# Edits to an antibody Fv against 50S ribosomal protein L30

The target was 50S ribosomal protein L30 from Candidatus Woesearchaeota archaeon.

Target sequence: MMAKKITKDVSAEIKGLLKEGKLVIGTSSVLKGLRSGRISRVFVSSNCPADVKEDIDNYSKLAGAEIVQLKYPNEELGDMCKKPFSISVLGVSKE

Starting Fv, numbered sequentially along each chain: VH: QVQLVQSGAEVKKPGSSVKVSCKASGGTFNSGIIHWVRQAPGQGLEWIGRIILYSGTTNYNQKFKGRATITADKSTSTAYMELSSLRSEDTAVYYCARRQFSFEVYKEYWGQGTLVTVSS VL: QIQLTQSPSSLSASVGDRVTITCSASSSLDYIYWYQQKPGKAPKAWIYYTDFLESGVPSRFSGSGSGTDYTLTISSLQPEDFATYYCQQKSSIPNTFGGGTKVEIK

In silico complex, binder last:
Amino acid sequence: MMAKKITKDVSAEIKGLLKEGKLVIGTSSVLKGLRSGRISRVFVSSNCPADVKEDIDNYSKLAGAEIVQLKYPNEELGDMCKKPFSISVLGVSKE
Amino acid sequence: QVQLVQSGAEVKKPGSSVKVSCKASGGTFNSGIIHWVRQAPGQGLEWIGRIILYSGTTNYNQKFKGRATITADKSTSTAYMELSSLRSEDTAVYYCARRQFSFEVYKEYWGQGTLVTVSS
Amino acid sequence: QIQLTQSPSSLSASVGDRVTITCSASSSLDYIYWYQQKPGKAPKAWIYYTDFLESGVPSRFSGSGSGTDYTLTISSLQPEDFATYYCQQKSSIPNTFGGGTKVEIK
């Protein structure tokens, strides 16, 4: 069987960060982390509410955090993080 | 120094239209979101709709679909909300609102309100 | 569309009282917003994303909650806090407000 060519998979990165305890879950928690300088990178769902996206963009710019726009809807991010709710925003803890 | 300044009070007849303006000053107008909210006398707050300034995308409360039109003019830093087929129930104070930076403070600003009275 | 039910619709309280206002959503939410409005004035943004105080809001105010149940608490009511408070959700279109809670002087 021919070896599968693997494109970088953001879902695998997110799941890895979750296992390592470096993933900050939810809009309020990510905003708190951005304000305190504890977040290096933010993942945003494809269907993130516009008001949330605007706030995340502005706070990430102030904090110098990278923004990664995902193609996954917030329902799928909820599933990836093993949460019973939709997740529009994830953050990567600097540690 | 960030302000949202709305047009003055209006008295309208049933069946006519009103167009309320909301001029932003003390900041940029090339991005952000402007919401429109109304409040009938002695009543609560009711969301009408919004415009995403970068794309011009609008969304409306279905209660006002077909009657409300929200637009923006970047060259004058002004947003507009037009409500057609006016009824007496549309008598309210109409507000615009926006989150914006001013002096490193990111907060939500509201216009002063525009009273629209619909009477025969 | 998500309905927000505020409780109580009004309350009377004295300066120094602890006041708690609730906002219940018809569907689970990630966060809500709170607004303060005094008679004849535009609403002021007060609390965003459940528990963030807007700039200039006194620390006696706090927000909490998750899912369908949210609260605004004033730890020691002051004369300037007599107003109507509204909750709002911006997660789903149409955005919706609660019916308001009027806090009056006893």
């Amino acid at each position: 069987m021919m070896a599968k060519k693997i494109t970088k998979d953001v879902s695998a990165e997110i799941k890895g960060l979750l296992k390592e305890g470096k993933l900050v879950i939810g809009t309020s928690s990510v905003l708190k982390g951005l304000r305190s300088g504890r977040i290096s990178r933010v993942f945003v769902s494809s269907n993130c509410p516009a008001d949330v996206k605007e706030d995340i963009d502005n706070y990430s710019k102030l904090a110098g955090a990278e923004i990664v726009q995902l193609k996954y809807p917030n329902e799928e991010l909820g599933d990836m993080c093993k949460k019973p709710f939709s997740i529009s925003v994830l953050g990567v803890s600097k540690e | 120094q960030v302000q949202l300044v709305q047009s003055g009070a209006e008295v309208k007849k049933p069946g006519s239209s009103v167009k309320v303006s909301c001029k932003a000053s003390g900041g940029t107008f090339n991005s952000g979101i402007i919401h429109w909210v109304r409040q009938a006398p002695g009543q609560g707050l009711e969301w009408i709709g919004r415009i995403i300034l970068y794309s011009g995308t609008t969304n409306y409360n279905q209660k006002f679909k077909g009657r409300a039109t929200i637009t923006a003019d970047k060259s004058t830093s002004t947003a507009y909300m037009e409500l057609s087929s006016l009824r007496s129930e549309d008598t309210a104070v109409y507000y615009c609102a926006r989150r914006q930076f001013s002096f490193e403070v990111y907060k939500e600003y509201w216009g002063q309100g525009t009273l629209v009275t619909v009477s025969s | 569309q998500i309905q927000l039910t505020q409780s109580p619709s009004s309350l009377s309280a004295s300066v120094g009282d602890r006041v708690t206002i609730t906002c219940s959503a018809s569907s689970s939410l990630d966060y809500i917003y709170w607004y303060q409005q005094k008679p004849g004035k535009a609403p002021k943004a007060w609390i965003y994303y459940t528990d963030f105080l807007e700039s200039g809001v006194p620390s006696r105010f706090s927000g909490s909650g998750s899912g369908t149940d949210y609260t605004l608490t004033i730890s020691s009511l002051q004369p300037e806090d007599f107003a109507t408070y509204y909750c709002q959700q911006k997660s789903s279109i149409p955005n919706t407000f609660g019916g308001g809670t009027k806090v009056e002087i006893k």

All structures and binding outcomes here came from prediction, and none was measured.

## Heavy Y to D at position 106

With Y to D at heavy position 106 in place, predicted binding was about the same as for the starting design. In CDR-H3, the tyrosine had hydrogen-bonded to target D55 and N58 and rested against both and Y59. Aspartate kept only target Y59, adding a hydrogen bond to it. Light Y48 lost its bond to that residue, while heavy F101 gained packing there, perhaps helping to compensate.

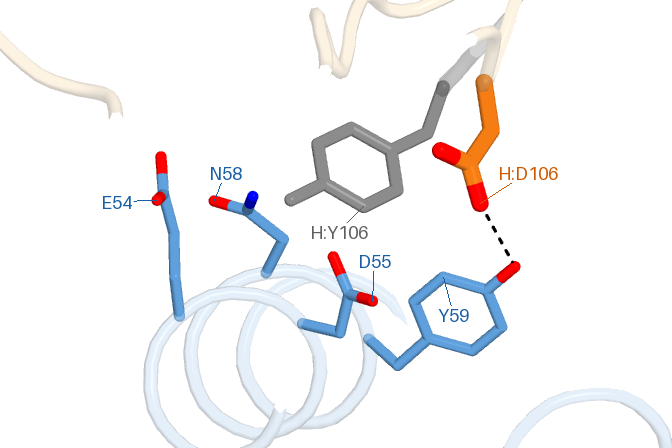
Heavy Y to D at position 106, with the old side chain gray, the new one orange, and target E54, D55, N58 and Y59 blue. Throughout, dashed lines are the polar contacts of just the one model drawn; the discussion ignores those that don't recur across predictions.

## Heavy Y to N at position 106 and light Y to L at position 31

The variant with Y to N at heavy position 106 and Y to L at light position 31 was predicted to be far less able to bind. Light Y31, in CDR-L1, had lain against target T27 and V52, so two rings left the interface together. No reliable complex emerged, and neither edit could be blamed separately.

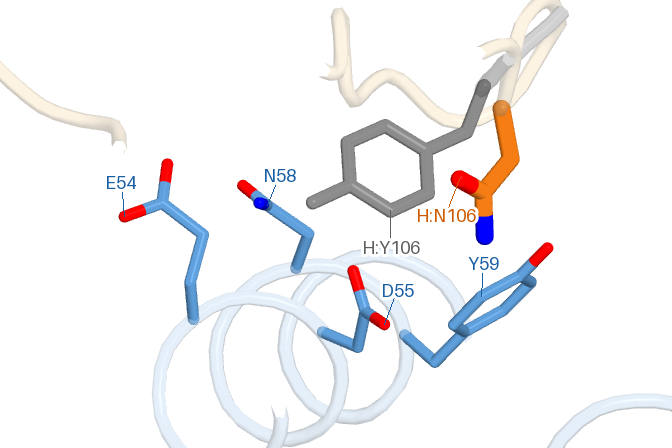
Heavy Y to N at position 106, overlaid on the earlier pose beside target D55, N58 and Y59.

## Light K to E at position 90

Introducing K to E at light position 90 sharply lowered predicted binding. The CDR-L3 lysine had leaned on target D51, and the variant could not be placed with confidence. Reversing the charge probably set two acidic groups against each other.

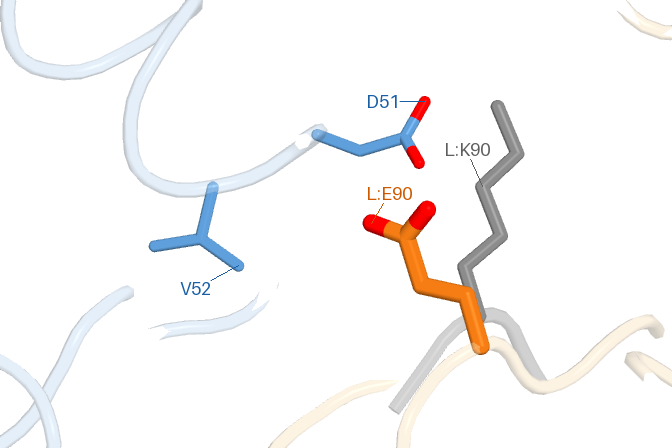
Light K to E at position 90, overlaid on the earlier pose beside target D51 and V52.

## Light D to N at position 30 and D to E at position 51

The light chain was changed by D to N at position 30 and D to E at position 51, with essentially no net effect on modelled binding. In CDR-L1, asparagine lost the aspartate's faint contact with target G26 and T27. In CDR-L2, light D51 had hydrogen-bonded to target S28 and formed a salt bridge with K32, whereas the longer glutamate only grazed them. These polar links appeared dispensable here.

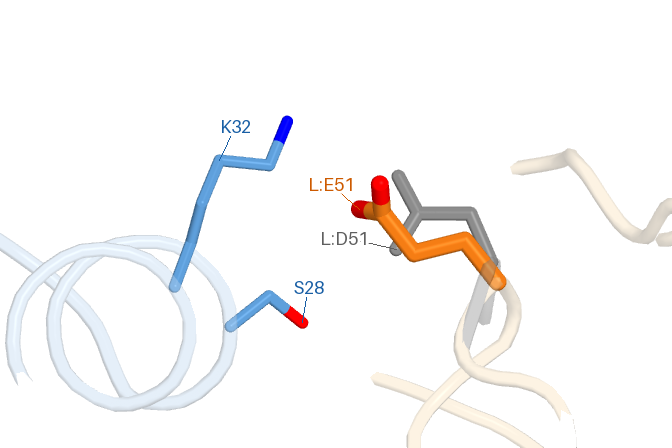
Light D to E at position 51, with target S28 and K32.

## Light Y to R at position 49

Per the model, binding after Y to R at light position 49 moved steeply downward from the best design so far. This CDR-L2 tyrosine had nestled among target T27, L31, V52 and D55, hydrogen-bonding to D55 and, through the backbone, to S28. Arginine gave no dependable pose. Its flexible, charged side chain probably replaced the ring poorly on this partly nonpolar surface.

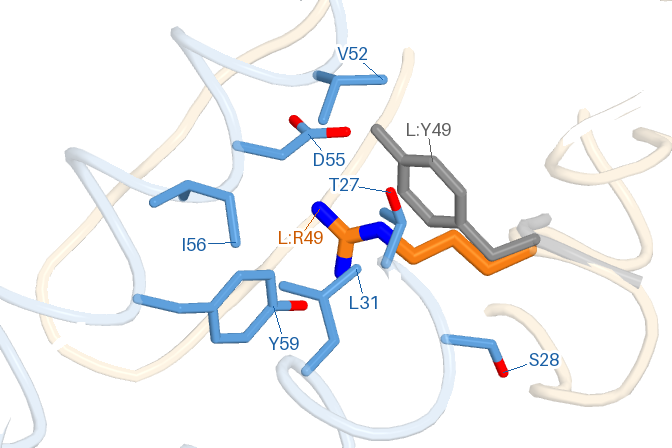
Light Y to R at position 49, overlaid on the earlier pose beside target T27, L31, V52 and D55.

## Heavy Y to D at position 106 and light N to P at position 95

With Y to D at heavy position 106 and N to P at light position 95, predicted binding was far weaker than for the best design so far, and the pose was uncertain. The heavy edit alone had been neutral, which implicated proline or the combination. Light N95 had made no stable target contact, so proline may have acted by distorting the CDR-L3 backbone.

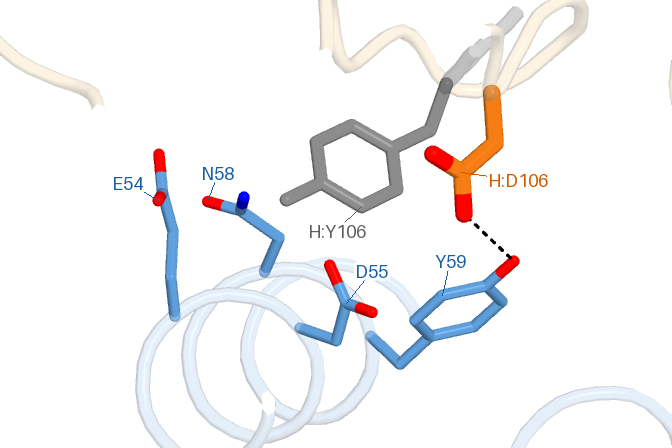
Heavy Y to D at position 106, with target E54, D55, N58 and Y59.

## Light Y to R at position 49 and F to Y at position 52

The light-chain variant with Y to R at position 49 and F to Y at position 52 was expected to bind much less well. Light F52, also in CDR-L2, had covered target S28, L31, K32 and R35. No trustworthy complex showed the new contacts. Arginine alone had already caused a large loss, so the effect of the added hydroxyl remained unknown.

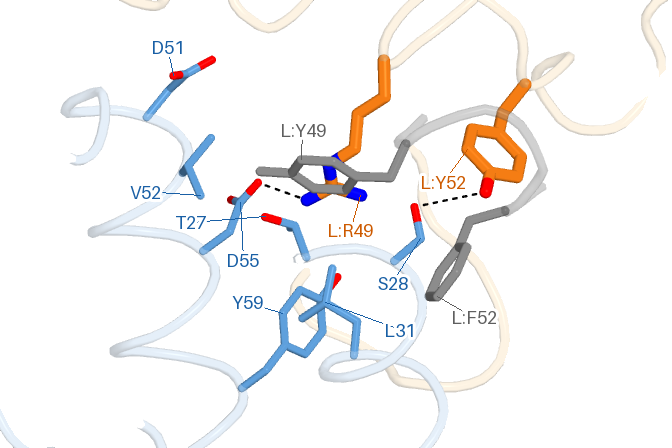
Light Y to R at position 49 and F to Y at position 52, with target S28, L31, V52 and D55.

## Heavy I to K at position 33

Introducing I to K at heavy position 33 greatly lowered computed binding. The CDR-H1 isoleucine had sat against target A50 and D51, and lysine left the pose unresolved. Despite the acidic surroundings, a branched hydrophobic shape seemed to matter more here than a complementary charge.

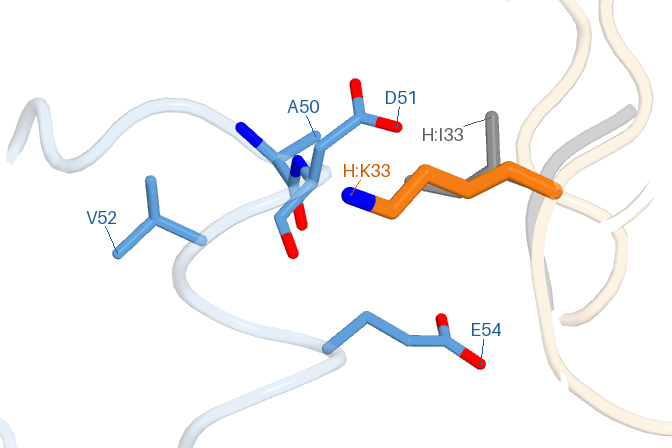
Heavy I to K at position 33, overlaid on the earlier pose beside target A50, D51 and E54.

## Light Y to Q at position 49

Modelled binding after Y to Q at light position 49 fell far below that of the best design so far, again without a reliable complex. Glutamine could offer hydrogen bonds without arginine's charge, but no broad face for target T27, L31 and V52. The two replacements together suggested that the ring mattered.

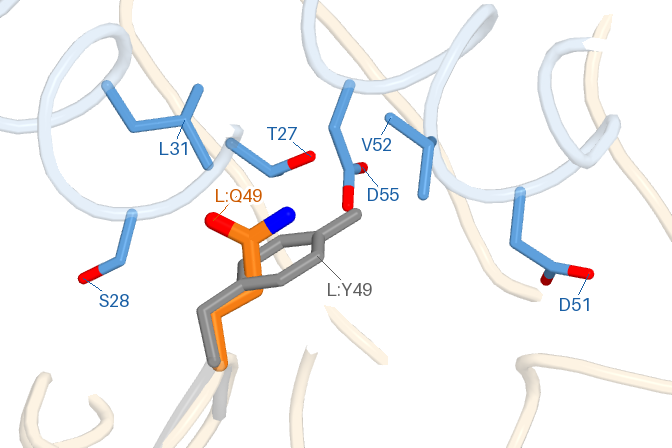
Light Y to Q at position 49, overlaid on the earlier pose beside target T27, L31, V52 and D55.

## Light F to I at position 52

Per the model, binding after F to I at light position 52 moved strongly upward. Isoleucine kept the packing against target S28 and K32 but gave up L31 and R35, while light Y49 gained packing against target S28. The smaller side chain may have let CDR-L2 settle more comfortably against the helix. This variant replaced the start as the best design so far.

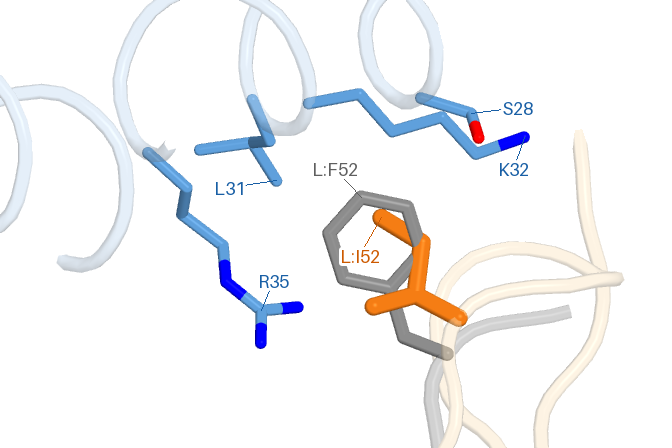
Light F to I at position 52, with target S28, L31, K32 and R35.

## Heavy H to N at position 35

With H to N at heavy position 35 in place, predicted binding was much weaker than for the best design so far. The CDR-H1 histidine had hydrogen-bonded to target D51, whereas asparagine made no lasting contact. Light Y48 also lost its bond to target Y59, as it had without penalty in the first step. The contacts alone did not establish why the drop was so large.

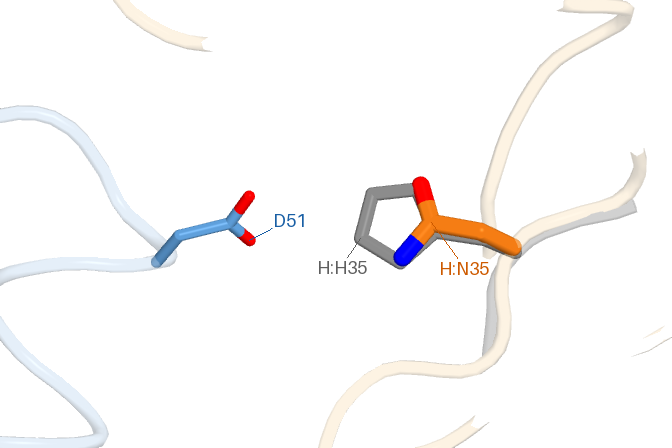
Heavy H to N at position 35, with target D51.

## Heavy R to W at position 50

The variant with R to W at heavy position 50 was predicted to be about as able to bind. This CDR-H2 position traded a salt bridge with target D51 for packing against A50. The nonpolar contact plausibly offset the lost charge pair, and arginine was retained.

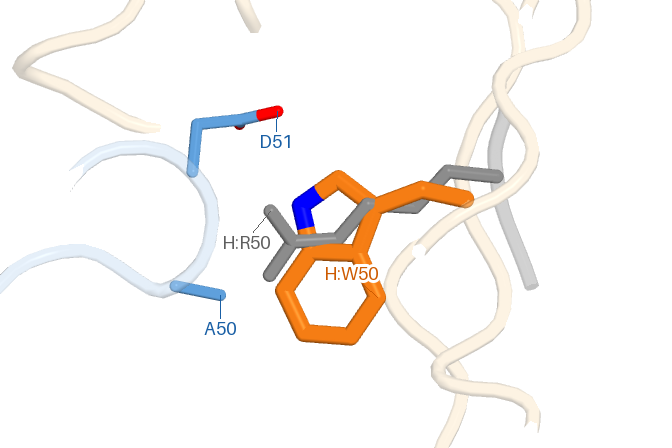
Heavy R to W at position 50, with target A50 and D51.

## Light L to W at position 53

Introducing L to W at light position 53 left predicted binding essentially intact. Both side chains merely brushed target R35 from CDR-L2, so the extra bulk apparently found little to engage. Leucine stayed.

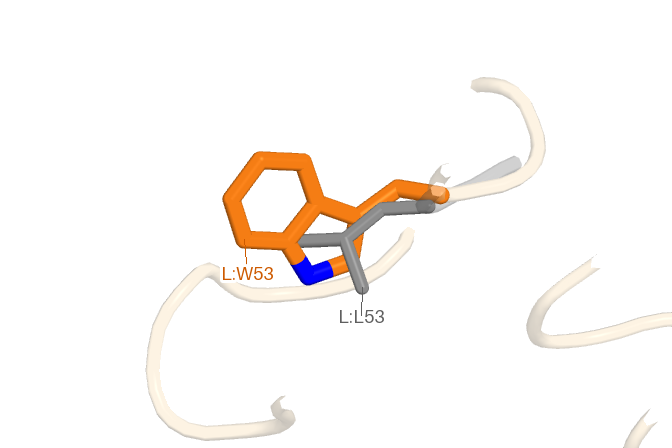
Light L to W at position 53, with no target residue close enough to be drawn.

## Heavy H to K at position 35 and Y to D at position 106

The heavy chain was changed by H to K at position 35 and Y to D at position 106, and predicted binding was enhanced. Lysine lost histidine's bond to target D51 and found no steady partner. Aspartate gave up tyrosine's contacts with target D55 and N58, still packed against and hydrogen-bonded to Y59, and formed a salt bridge with R35.

Elsewhere, heavy S31 gained a hydrogen bond to target N58, heavy I33 exchanged target A50 for E54, and heavy F101 reached target D55. Heavy R99 lost its salt bridge with target D55, and light Y31 left target V52.

Aspartate alone had been neutral in the starting design, and lysine was never tried alone, so neither could take the credit. Together they may have repositioned the loops, with lysine's charge suiting the acidic surface nearby. Both were carried forward.

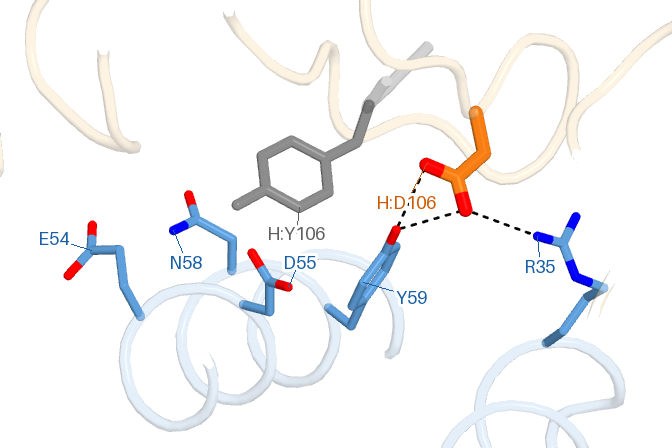
Heavy Y to D at position 106, with target R35, D55, N58 and Y59.

## Heavy Y to S at position 54 and light D to E at position 30

Computed binding after Y to S at heavy position 54 and D to E at light position 30 moved upward from the best design so far. In CDR-H2, tyrosine had lacked a stable contact, and serine only grazed target E54. Light D30 had skimmed target N74 and S88, whereas glutamate lay along the target loop of S86, I87 and S88, hydrogen-bonding to the backbone and side chain of S88. Its longer reach was a plausible cause, although no step isolated it. Both edits were kept.

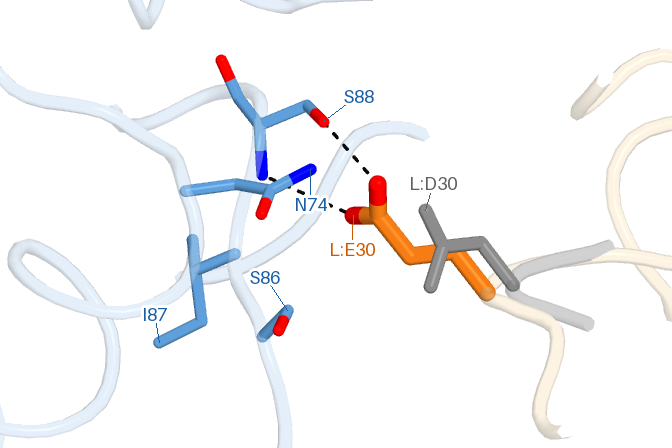
Light D to E at position 30, with target N74, S86, I87 and S88.

## The final design and what the predictions favored

The best design overall carried heavy K35, S54 and D106 with light E30 and I52, and was predicted to bind far better than the start.

Final sequence: VH: QVQLVQSGAEVKKPGSSVKVSCKASGGTFNSGIIKWVRQAPGQGLEWIGRIILSSGTTNYNQKFKGRATITADKSTSTAYMELSSLRSEDTAVYYCARRQFSFEVDKEYWGQGTLVTVSS VL: QIQLTQSPSSLSASVGDRVTITCSASSSLEYIYWYQQKPGKAPKAWIYYTDILESGVPSRFSGSGSGTDYTLTISSLQPEDFATYYCQQKSSIPNTFGGGTKVEIK

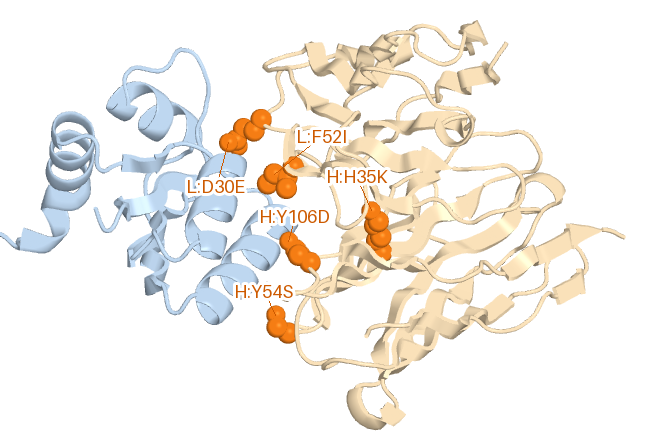
The final complex, with the target pale blue, the binder pale orange, and side chains differing from the start as orange spheres.

Against the target helix bearing T27 to R35, the predictions favored tyrosine at light position 49 and a compact hydrophobic residue at light position 52. Heavy F101 and F103 supplied aromatic packing, the first against target D55, N58 and Y59, the second against target L34, R35, L62 and A63. Around target D51, the preferred partners were hydrophobic heavy I33 and positive light K90, while heavy position 50 accepted arginine or tryptophan.

Acidic side chains were favored within paired edits: heavy D106 facing target R35, introduced with heavy K35, and light E30 reaching target S88, introduced with heavy S54. The predictions argued against arginine or glutamine at light position 49, glutamate at light position 90, lysine at heavy position 33, asparagine at heavy position 35 and, less certainly, proline at light position 95.